# Side chains at the interface of a minibinder and a serine protease

The target is a serine protease from Desulfobacula sp., possibly just one domain of it.

Target sequence: MHWSDAVNSTLPCIVKIETPTGHGTGFLCFQNEDKSMYAIATAGHVIYHADKWMEPIRIYSHDGSKSLLLKAKARHITMGELSDSAIILFSKTQDLFGQTLPLPLLDQEYVLRLGTQVGWIGFPTLEPDTPCFFSGSISARQDHKNSYLIDGVAINGVSGGPVLHIDEEEDVKVVGTVSAYRMNRTSGDTLPGLLIAQDLSLFHDVITHIQSVGNKDKK

Starting minibinder: MPSSKKRKKKRRKLRYRLITLFIERVEREENGGDDDDDDELEEEKEELREELKRMDEEDDDEEPYKA

The two are predicted to dock like this:
Amino acid sequence: MHWSDAVNSTLPCIVKIETPTGHGTGFLCFQNEDKSMYAIATAGHVIYHADKWMEPIRIYSHDGSKSLLLKAKARHITMGELSDSAIILFSKTQDLFGQTLPLPLLDQEYVLRLGTQVGWIGFPTLEPDTPCFFSGSISARQDHKNSYLIDGVAINGVSGGPVLHIDEEEDVKVVGTVSAYRMNRTSGDTLPGLLIAQDLSLFHDVITHIQSVGNKDKK
Amino acid sequence: MPSSKKRKKKRRKLRYRLITLFIERVEREENGGDDDDDDELEEEKEELREELKRMDEEDDDEEPYKA
Repeated sequence: MHWSDAVNSTLPCIVKIETPTGHGTGFLCFQNEDKSMYAIATAGHVIYHADKWMEPIRIYSHDGSKSLLLKAKARHITMGELSDSAIILFSKTQDLFGQTLPLPLLDQEYVLRLGTQVGWIGFPTLEPDTPCFFSGSISARQDHKNSYLIDGVAINGVSGGPVLHIDEEEDVKVVGTVSAYRMNRTSGDTLPGLLIAQDLSLFHDVITHIQSVGNKDKK
Repeated sequence: MPSSKKRKKKRRKLRYRLITLFIERVEREENGGDDDDDDELEEEKEELREELKRMDEEDDDEEPYKA
């Protein structure tokens, strides 16, 4: 599979996220069978202020043609414990995704090897209506931080976007979320050519829990 | 001070309970649930959110992320 095919299949799941204080990227990572529950994955810092202060979050489809306003009571946010990850749960989409299925997540047991090629998608702040594709290679795995370092440039607004891998079966999988802002906390600057991606551990944990609650109700 | 592992496990339990409360509210709204039940769940939700915030502030050596 070529990257252009992977991007075309992925775009319908990509969302722009706007809050009163910020801008970022996210993606549809879960829906249940009866379509009563949906989840968007993103970076923690994209929605941190809105979560803390109960502010509205507006979600735009990848082409900007549809949007959904999530006021505090209409959603639930789970923030990563010591990671720049967040997942937004909600029940009403107002046809934001149509028939789109969630992006497949790489199984939690797999860790990408150094040198593996990856791509990511997001809405740069300087081009906020245009989803952009970027690519690079896995430079390191940081198990103690549940993260990867990627040979690529962190760009404001792309935080929360999916990091993609095309596996040996030519299937596109999400392997993490863009989180460049974390390096800035120690020095105020990002390292040129080095991007941080959070792995999927938060999203797998939350999705597994949602599914376990649903199974208890089958009687 | 409880160990890092014990605090991580407690934090995870609180987060799972919050997710469960949200799912239960969505299901009740679909079935025309009682408004009084929603008020009780909101109170429990707020108590759990406050506990989680206290735990995060005590354990986090870094400033909160900025949008």

All structures and binding outcomes here are computed from modelled interfaces, not measured.

## Trial 1

The binder's Glu30, in helix 1, grazes target Ser36, while its loop residue Glu63 has no steady partner. Do Glu30 to Arg and Glu63 to Val give better predicted affinity than the starting design has?

Yes, better affinity, and this becomes the working design. Arg30 forms a salt bridge with target Asp34 and hydrogen-bonds to Ser36, while Val63 brushes target Glu81 and Leu82. Turning a negative charge positive beside an aspartate probably helps, though neither substitution is tested alone.

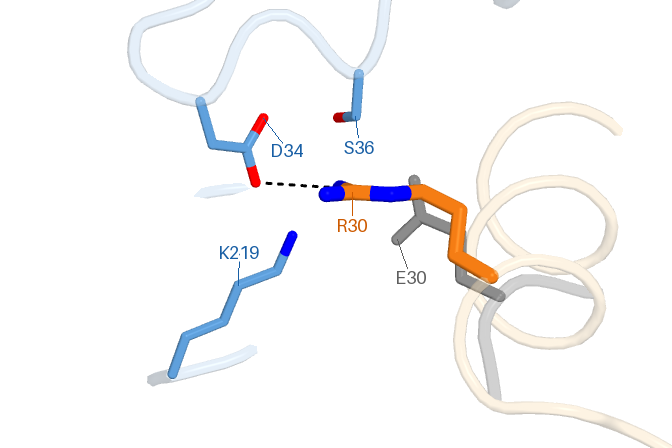
Glu30 to Arg near target Asp34 and Ser36, with the old side chain gray, the new one orange and target residues blue. Dashes in these pictures mark polar contacts in a single prediction; the text follows the consensus of the predictions, so the two can differ.

## Trial 2

Tyr16, in helix 1, contacts target Asp205 and His209; loop residue Lys66 contacts target Tyr48, Gly80 and Glu81. Are Tyr16 to Gln and Lys66 to Ile predicted to improve on the working design?

No, they are roughly equal, so the working design stays. The pose shifts, Ile66 loses its partners, and Gln16 retains only target His209. That hydrogen bond involves the backbone, which may explain the tolerance.

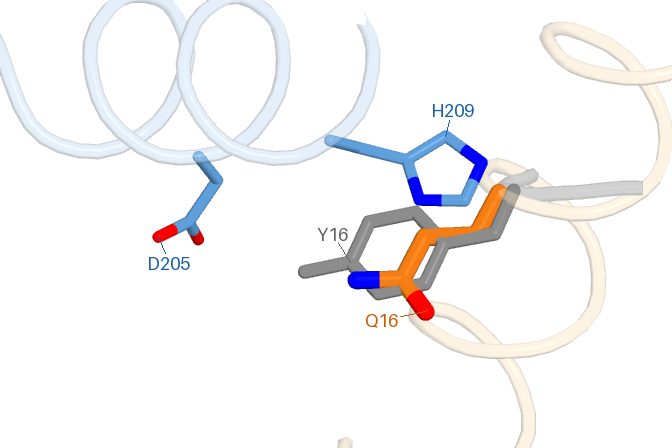
Tyr16 to Gln, with target Asp205 and His209.

## Trial 3

In helix 1, Leu18 grazes target His76, Phe22 nestles among target Met37, Ala74, Arg75, His76, Leu89 and Phe90, and Arg25 bonds to target Lys73's backbone. Do Leu18 to Phe, Phe22 to Tyr, Arg25 to Ser and Lys66 to Thr improve predicted recognition?

No, recognition worsens. Phe18 rests against target His76 and Tyr22 keeps most of the pocket, but Ser25 and Thr66 lose their hydrogen bonds. The pose shifts, separating binder Arg49 from target Asp51. These lost polar contacts may be the cost.

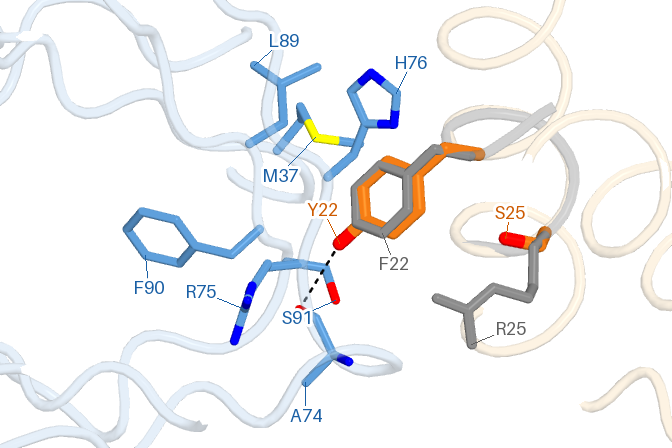
Phe22 to Tyr and Arg25 to Ser, with target Met37, Ala74, His76, Leu89 and Phe90.

## Trial 4

In helix 1, Lys8 grazes target Glu81 and Arg15 forms salt bridges with target Glu81 and Asp205. Lys8 to Asn, Arg15 to Tyr, Phe22 to Val and Lys66 to Leu: keep or toss, on predicted binding?

Toss; binding worsens greatly. The complex cannot be modelled reliably, so there are no new contacts to read. Valine may underfill the pocket, and tyrosine lacks arginine's charge, but the blame cannot be divided.

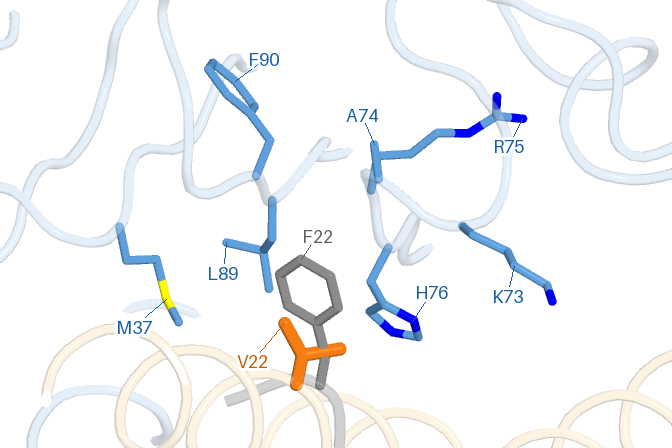
Phe22 to Val, with target Met37, His76, Leu89 and Phe90.

## Trial 5

Arg49, in helix 2, pairs with target Asp51, and loop residue Pro64 lies against target Tyr181. After Arg15 to Lys, Leu18 to Asn, Arg49 to Gln and Pro64 to Met, how does predicted binding compare?

It is worse than the working design's. In a shifted pose, Asn18 meets target His76, but Gln49 and Met64 lose contact. Lys15 trades its salt bridges for a hydrogen bond to target Met79's backbone. Losing charge pairing on both helices probably hurts.

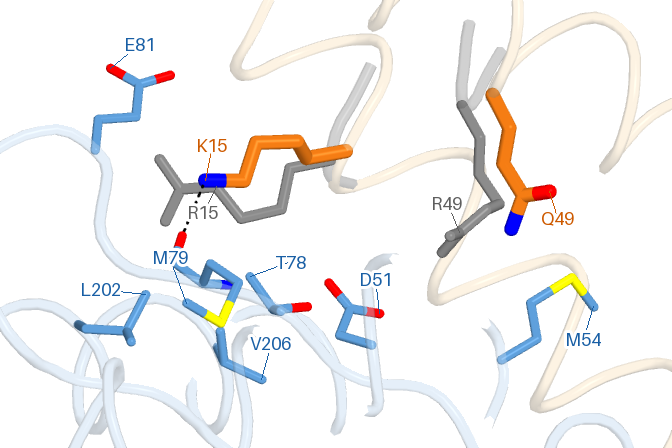
Arg15 to Lys and Arg49 to Gln, with target Asp51, Met79 and Glu81.

## Trial 6

Arg30 holds target Asp34 and Ser36, while loop residue Tyr65 lies across a patch including target His45, Tyr48, Asp84 and Tyr181. With Arg30 to Ser and Tyr65 to Pro, would you expect a stronger or weaker binder?

Weaker, in the prediction. Neither replacement has a steady partner. Serine is short and uncharged, and proline restricts the backbone, so either could contribute.

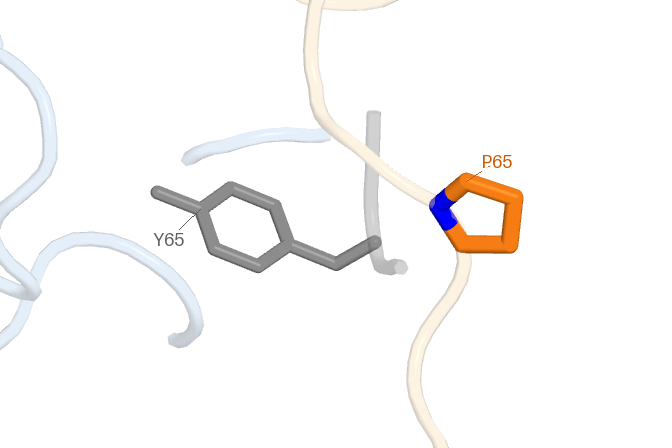
Tyr65 to Pro, with the old binder laid onto the new pose and no target residue close enough to draw.

## Trial 7

Arg11, in helix 1, forms a salt bridge with target Glu81. Do Lys8 to Ala, Arg11 to Ala, Tyr16 to Arg and Arg30 to Tyr give better predicted affinity?

No, poorer affinity. The alanines only skim target Glu81, Arg16 retains just target His209, and Tyr30 finds no partner. Binder Arg12 also loses target Asp205. Broken salt bridges are again a likely cause.

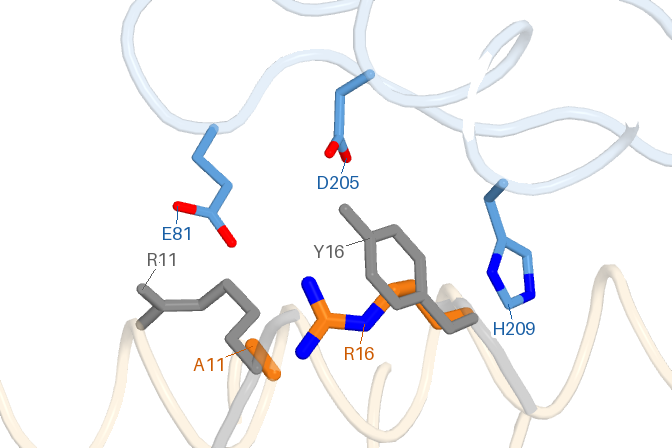
Tyr16 to Arg and Arg11 to Ala, with target Glu81, Asp205 and His209.

## Trial 8

Glu27, in helix 1, has no steady partner. Would Lys8 to Arg, Leu18 to Met, Glu27 to Trp and Lys66 to His be a predicted improvement?

No, roughly equal, so they are left behind. Arg8 settles against target Glu81 and Met18 against target His76, while Trp27 and His66 make no lasting contact. Small gains and losses may cancel.

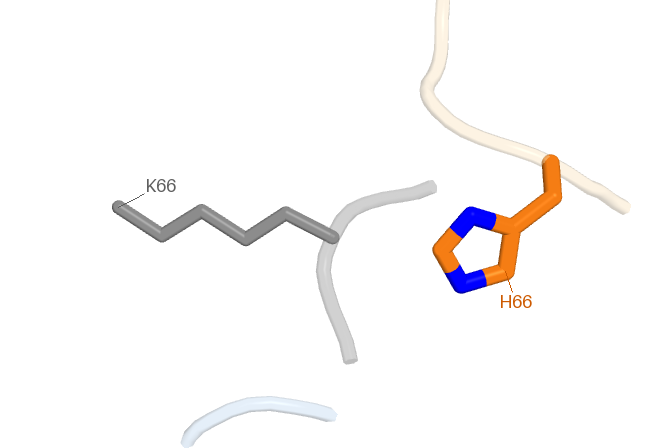
Lys66 to His, with the old binder laid onto the new pose and no target residue near enough to show.

## Trial 9

Tyr16 touches target Asp205 and His209, and Tyr65 covers the patch around target His45. Do Tyr16 to Asp and Tyr65 to Ala improve predicted recognition?

No; recognition is essentially unaffected, and the working design stands. Asp16 keeps target His209, but Ala65 loses the whole patch as the pose shifts. The contacts do not explain this tolerance, which suggests that trial 6 suffered from losing Arg30 or introducing proline.

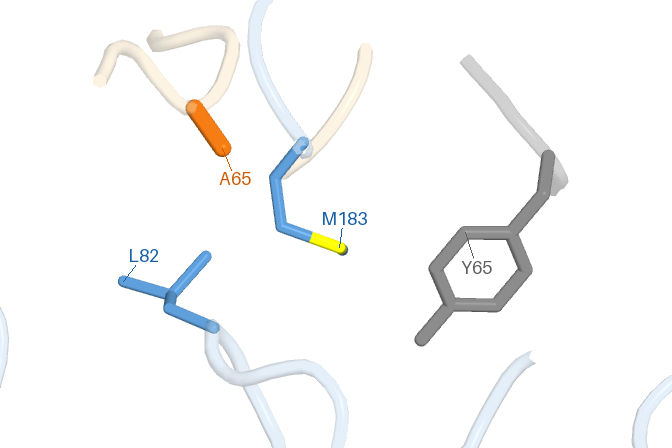
Tyr65 to Ala near target Leu82 and Met183, with the old binder laid onto the new pose.

## Trial 10

Asp56 and Asp59, in helix 2, have no steady target contacts. Asp56 to Gln and Asp59 to Leu: keep or toss?

Keep; predicted binding improves, giving a new working design. Leu59 sits against target Leu82, and Gln56 brushes target Glu81. The pair plausibly adds hydrophobic contact while removing negative charge near a glutamate.

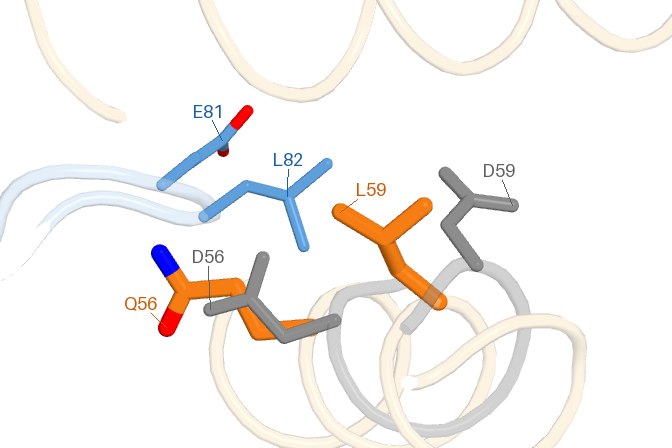
Asp59 to Leu and Asp56 to Gln, with target Glu81 and Leu82.

## Trial 11

In helix 1, Leu18 skims target His76, while Ile19 presses against target Leu89, Val206 and His209. How does the binder fare after Leu18 to Ala and Ile19 to Val?

It is predicted to bind worse. Ala18 still skims target His76, but Val19 no longer reaches target Val206. The smaller side chains probably loosen the packing.

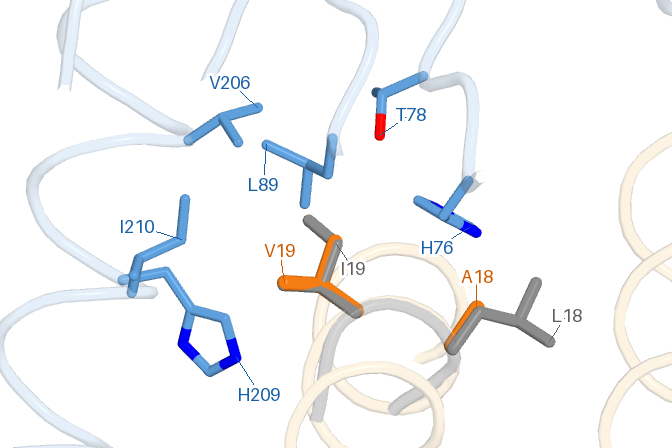
Ile19 to Val and Leu18 to Ala, with target His76, Leu89, Val206 and His209.

## Trial 12

Val26, in helix 1, rests on target Met37 and Ser91; loop residue Pro64 now has no steady partner. Would Val26 to Ala and Pro64 to Ala make a stronger or weaker binder?

Neither; predicted binding is comparable, and they are not retained. Ala26 only grazes those residues and Ala64 stays free. The pose shifts, breaking binder Arg30's salt bridge while Gln56 bonds to target Glu81's backbone, perhaps in compensation.

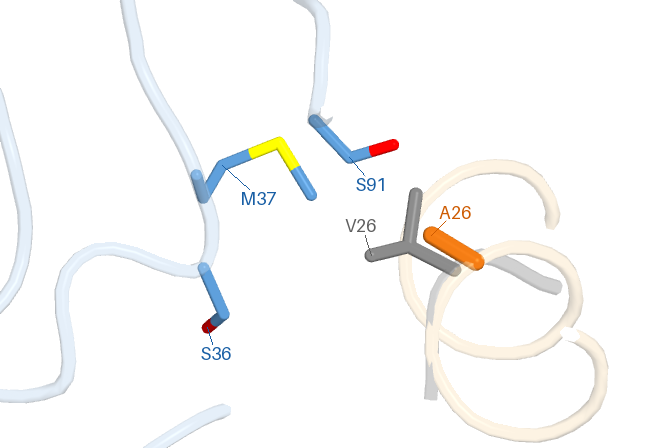
Val26 to Ala, with target Ser36, Met37 and Ser91.

## Trial 13

Arg11 pairs with target Glu81, and Phe22 fills its pocket. Do Arg11 to Tyr and Phe22 to Ile give better predicted affinity?

No, far poorer affinity. Tyr11 stays against target Glu81 and bonds to target Met79's backbone, but loses the salt bridge. Ile22 retains only target His76, and binder Arg25 and Val26 lose contacts too. As in trial 4, a smaller, branched side chain seems a poor substitute for the ring.

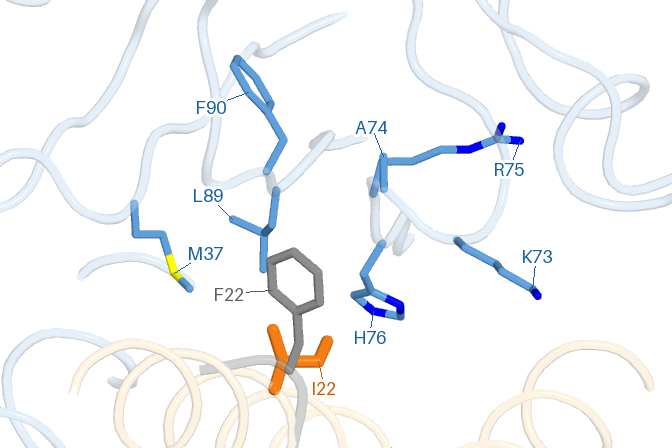
Phe22 to Ile, with target Met37, His76, Leu89 and Phe90.

## Trial 14

In helix 1, Lys9 and Lys13 lack partners, Tyr16 touches target Asp205 and His209, and Leu18 grazes target His76. Are Lys9 to Ser, Lys13 to Arg, Tyr16 to Asp and Leu18 to Ile a predicted improvement?

Yes, an improvement, and all are carried forward. Ser9 and Arg13 stay free, Asp16 keeps target His209, and both Ile18 and Ile19 now lie against target His76. Closer packing may help, although other replacements at position 18 reached that histidine without an overall gain.

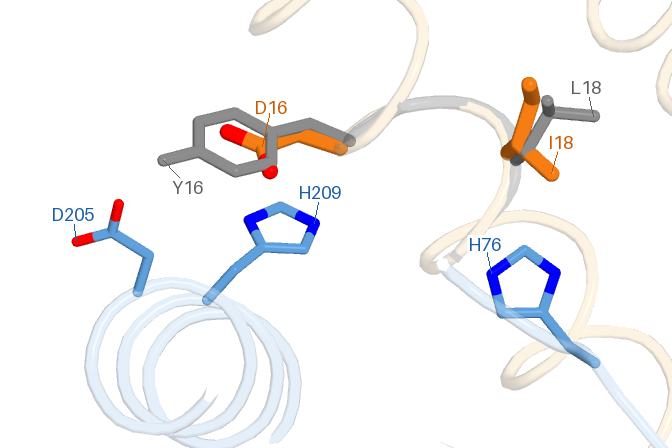
Tyr16 to Asp and Leu18 to Ile, with target His76, Asp205 and His209.

## Trial 15

In helix 2, Lys53 pairs with target Asp51, and Leu59 lies against target Glu81 and Leu82. Do Lys53 to Ser and Leu59 to Ile improve predicted recognition?

No, recognition worsens sharply. Ser53 loses the salt bridge, Ile59 merely brushes its neighbours, and binder Gln56's hydrogen bond moves to target Glu81's backbone. Isoleucine branches closer to the main chain than leucine does, which may spoil the fit.

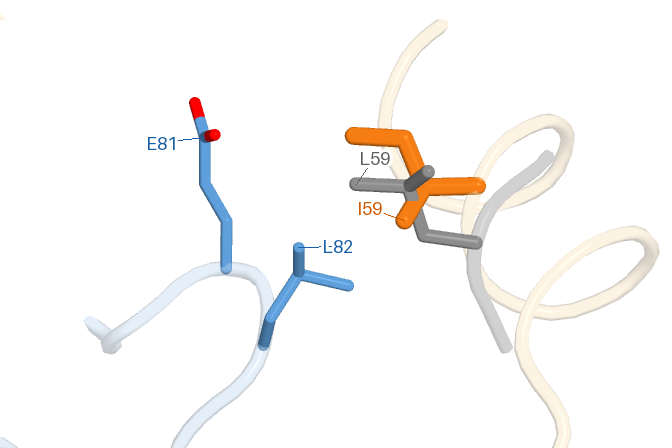
Leu59 to Ile, with target Glu81 and Leu82.

## Trial 16

Arg25 hydrogen-bonds to target Lys73's backbone, and Leu59 covers target Glu81 and Leu82. Arg25 to Glu and Leu59 to Ile: keep or toss?

Toss; predicted binding falls steeply. Glu25, unable to donate that hydrogen bond, loses contact, and Ile59 only grazes target Leu82. Binder Arg49, Lys53 and Gln56 lose polar contacts too. A second large drop casts suspicion on Ile59, though it never appears alone.

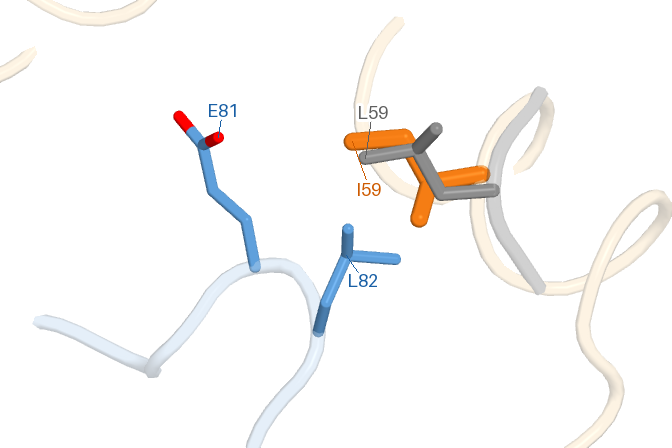
Leu59 to Ile, beside target Glu81 and Leu82.

## Trial 17

Arg12, in helix 1, pairs with target Asp205, Arg30 with target Asp34, and Lys53 with target Asp51; Glu62, in helix 2, touches target Leu82. How does binding compare after Arg12 to Gln, Arg30 to Gln, Lys53 to Asn and Glu62 to Met?

It is predicted to be worse. Met62 keeps target Leu82, but the neutral amides lose the salt bridges, which probably explains the decline.

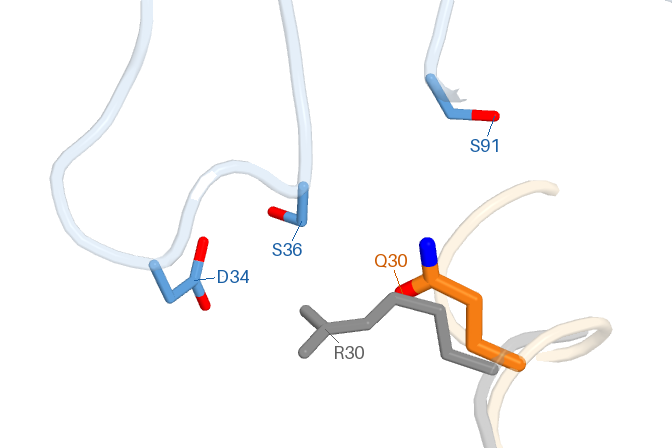
Arg30 to Gln, with target Asp34, Ser36 and Ser91.

## What the predictions favor

The best design carries the substitutions from trials 1, 10 and 14. Its interface is confidently modelled, and it is predicted to bind far better than the start.

Final sequence: MPSSKKRKSKRRRLRDRIITLFIERVERERNGGDDDDDDELEEEKEELREELKRMQEELDDEVPYKA

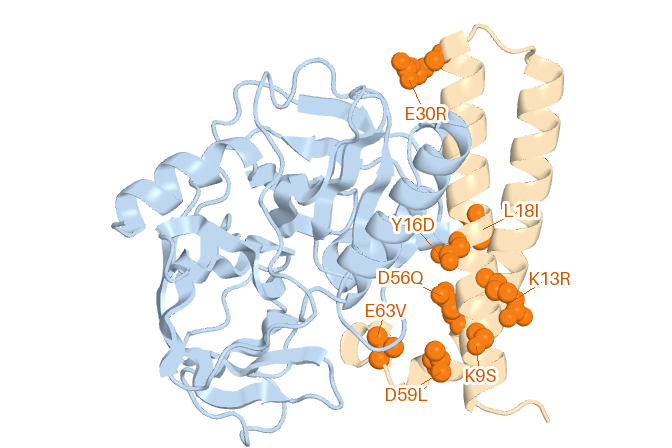
The final complex, with the target pale blue, the binder pale orange and side chains differing from the start as orange spheres.

The predictions favor a hydrophobic centre on binder helix 1: Phe22 in the pocket formed by target Met37, His76, Leu89 and Phe90, Ile19 reaching target Val206, and Ile18 beside target His76. On helix 2, they favor Leu59 against target Leu82 and neutral Gln56 beside target Glu81.

Around these, they favor positive binder side chains facing target acids: Arg11 at Glu81, Arg12 and Arg15 at Asp205, Arg30 at Asp34, and Arg49 and Lys53 at Asp51. Binder Arg25 adds a hydrogen bond to the target backbone. Binder positions 16, 26 and 64 to 66 appear more forgiving.

Since substitutions always come in groups, each preference is an inference. The predictions argue against shrinking Phe22 or Ile19, replacing Leu59 with isoleucine, and neutralizing the charges that meet the target's acids.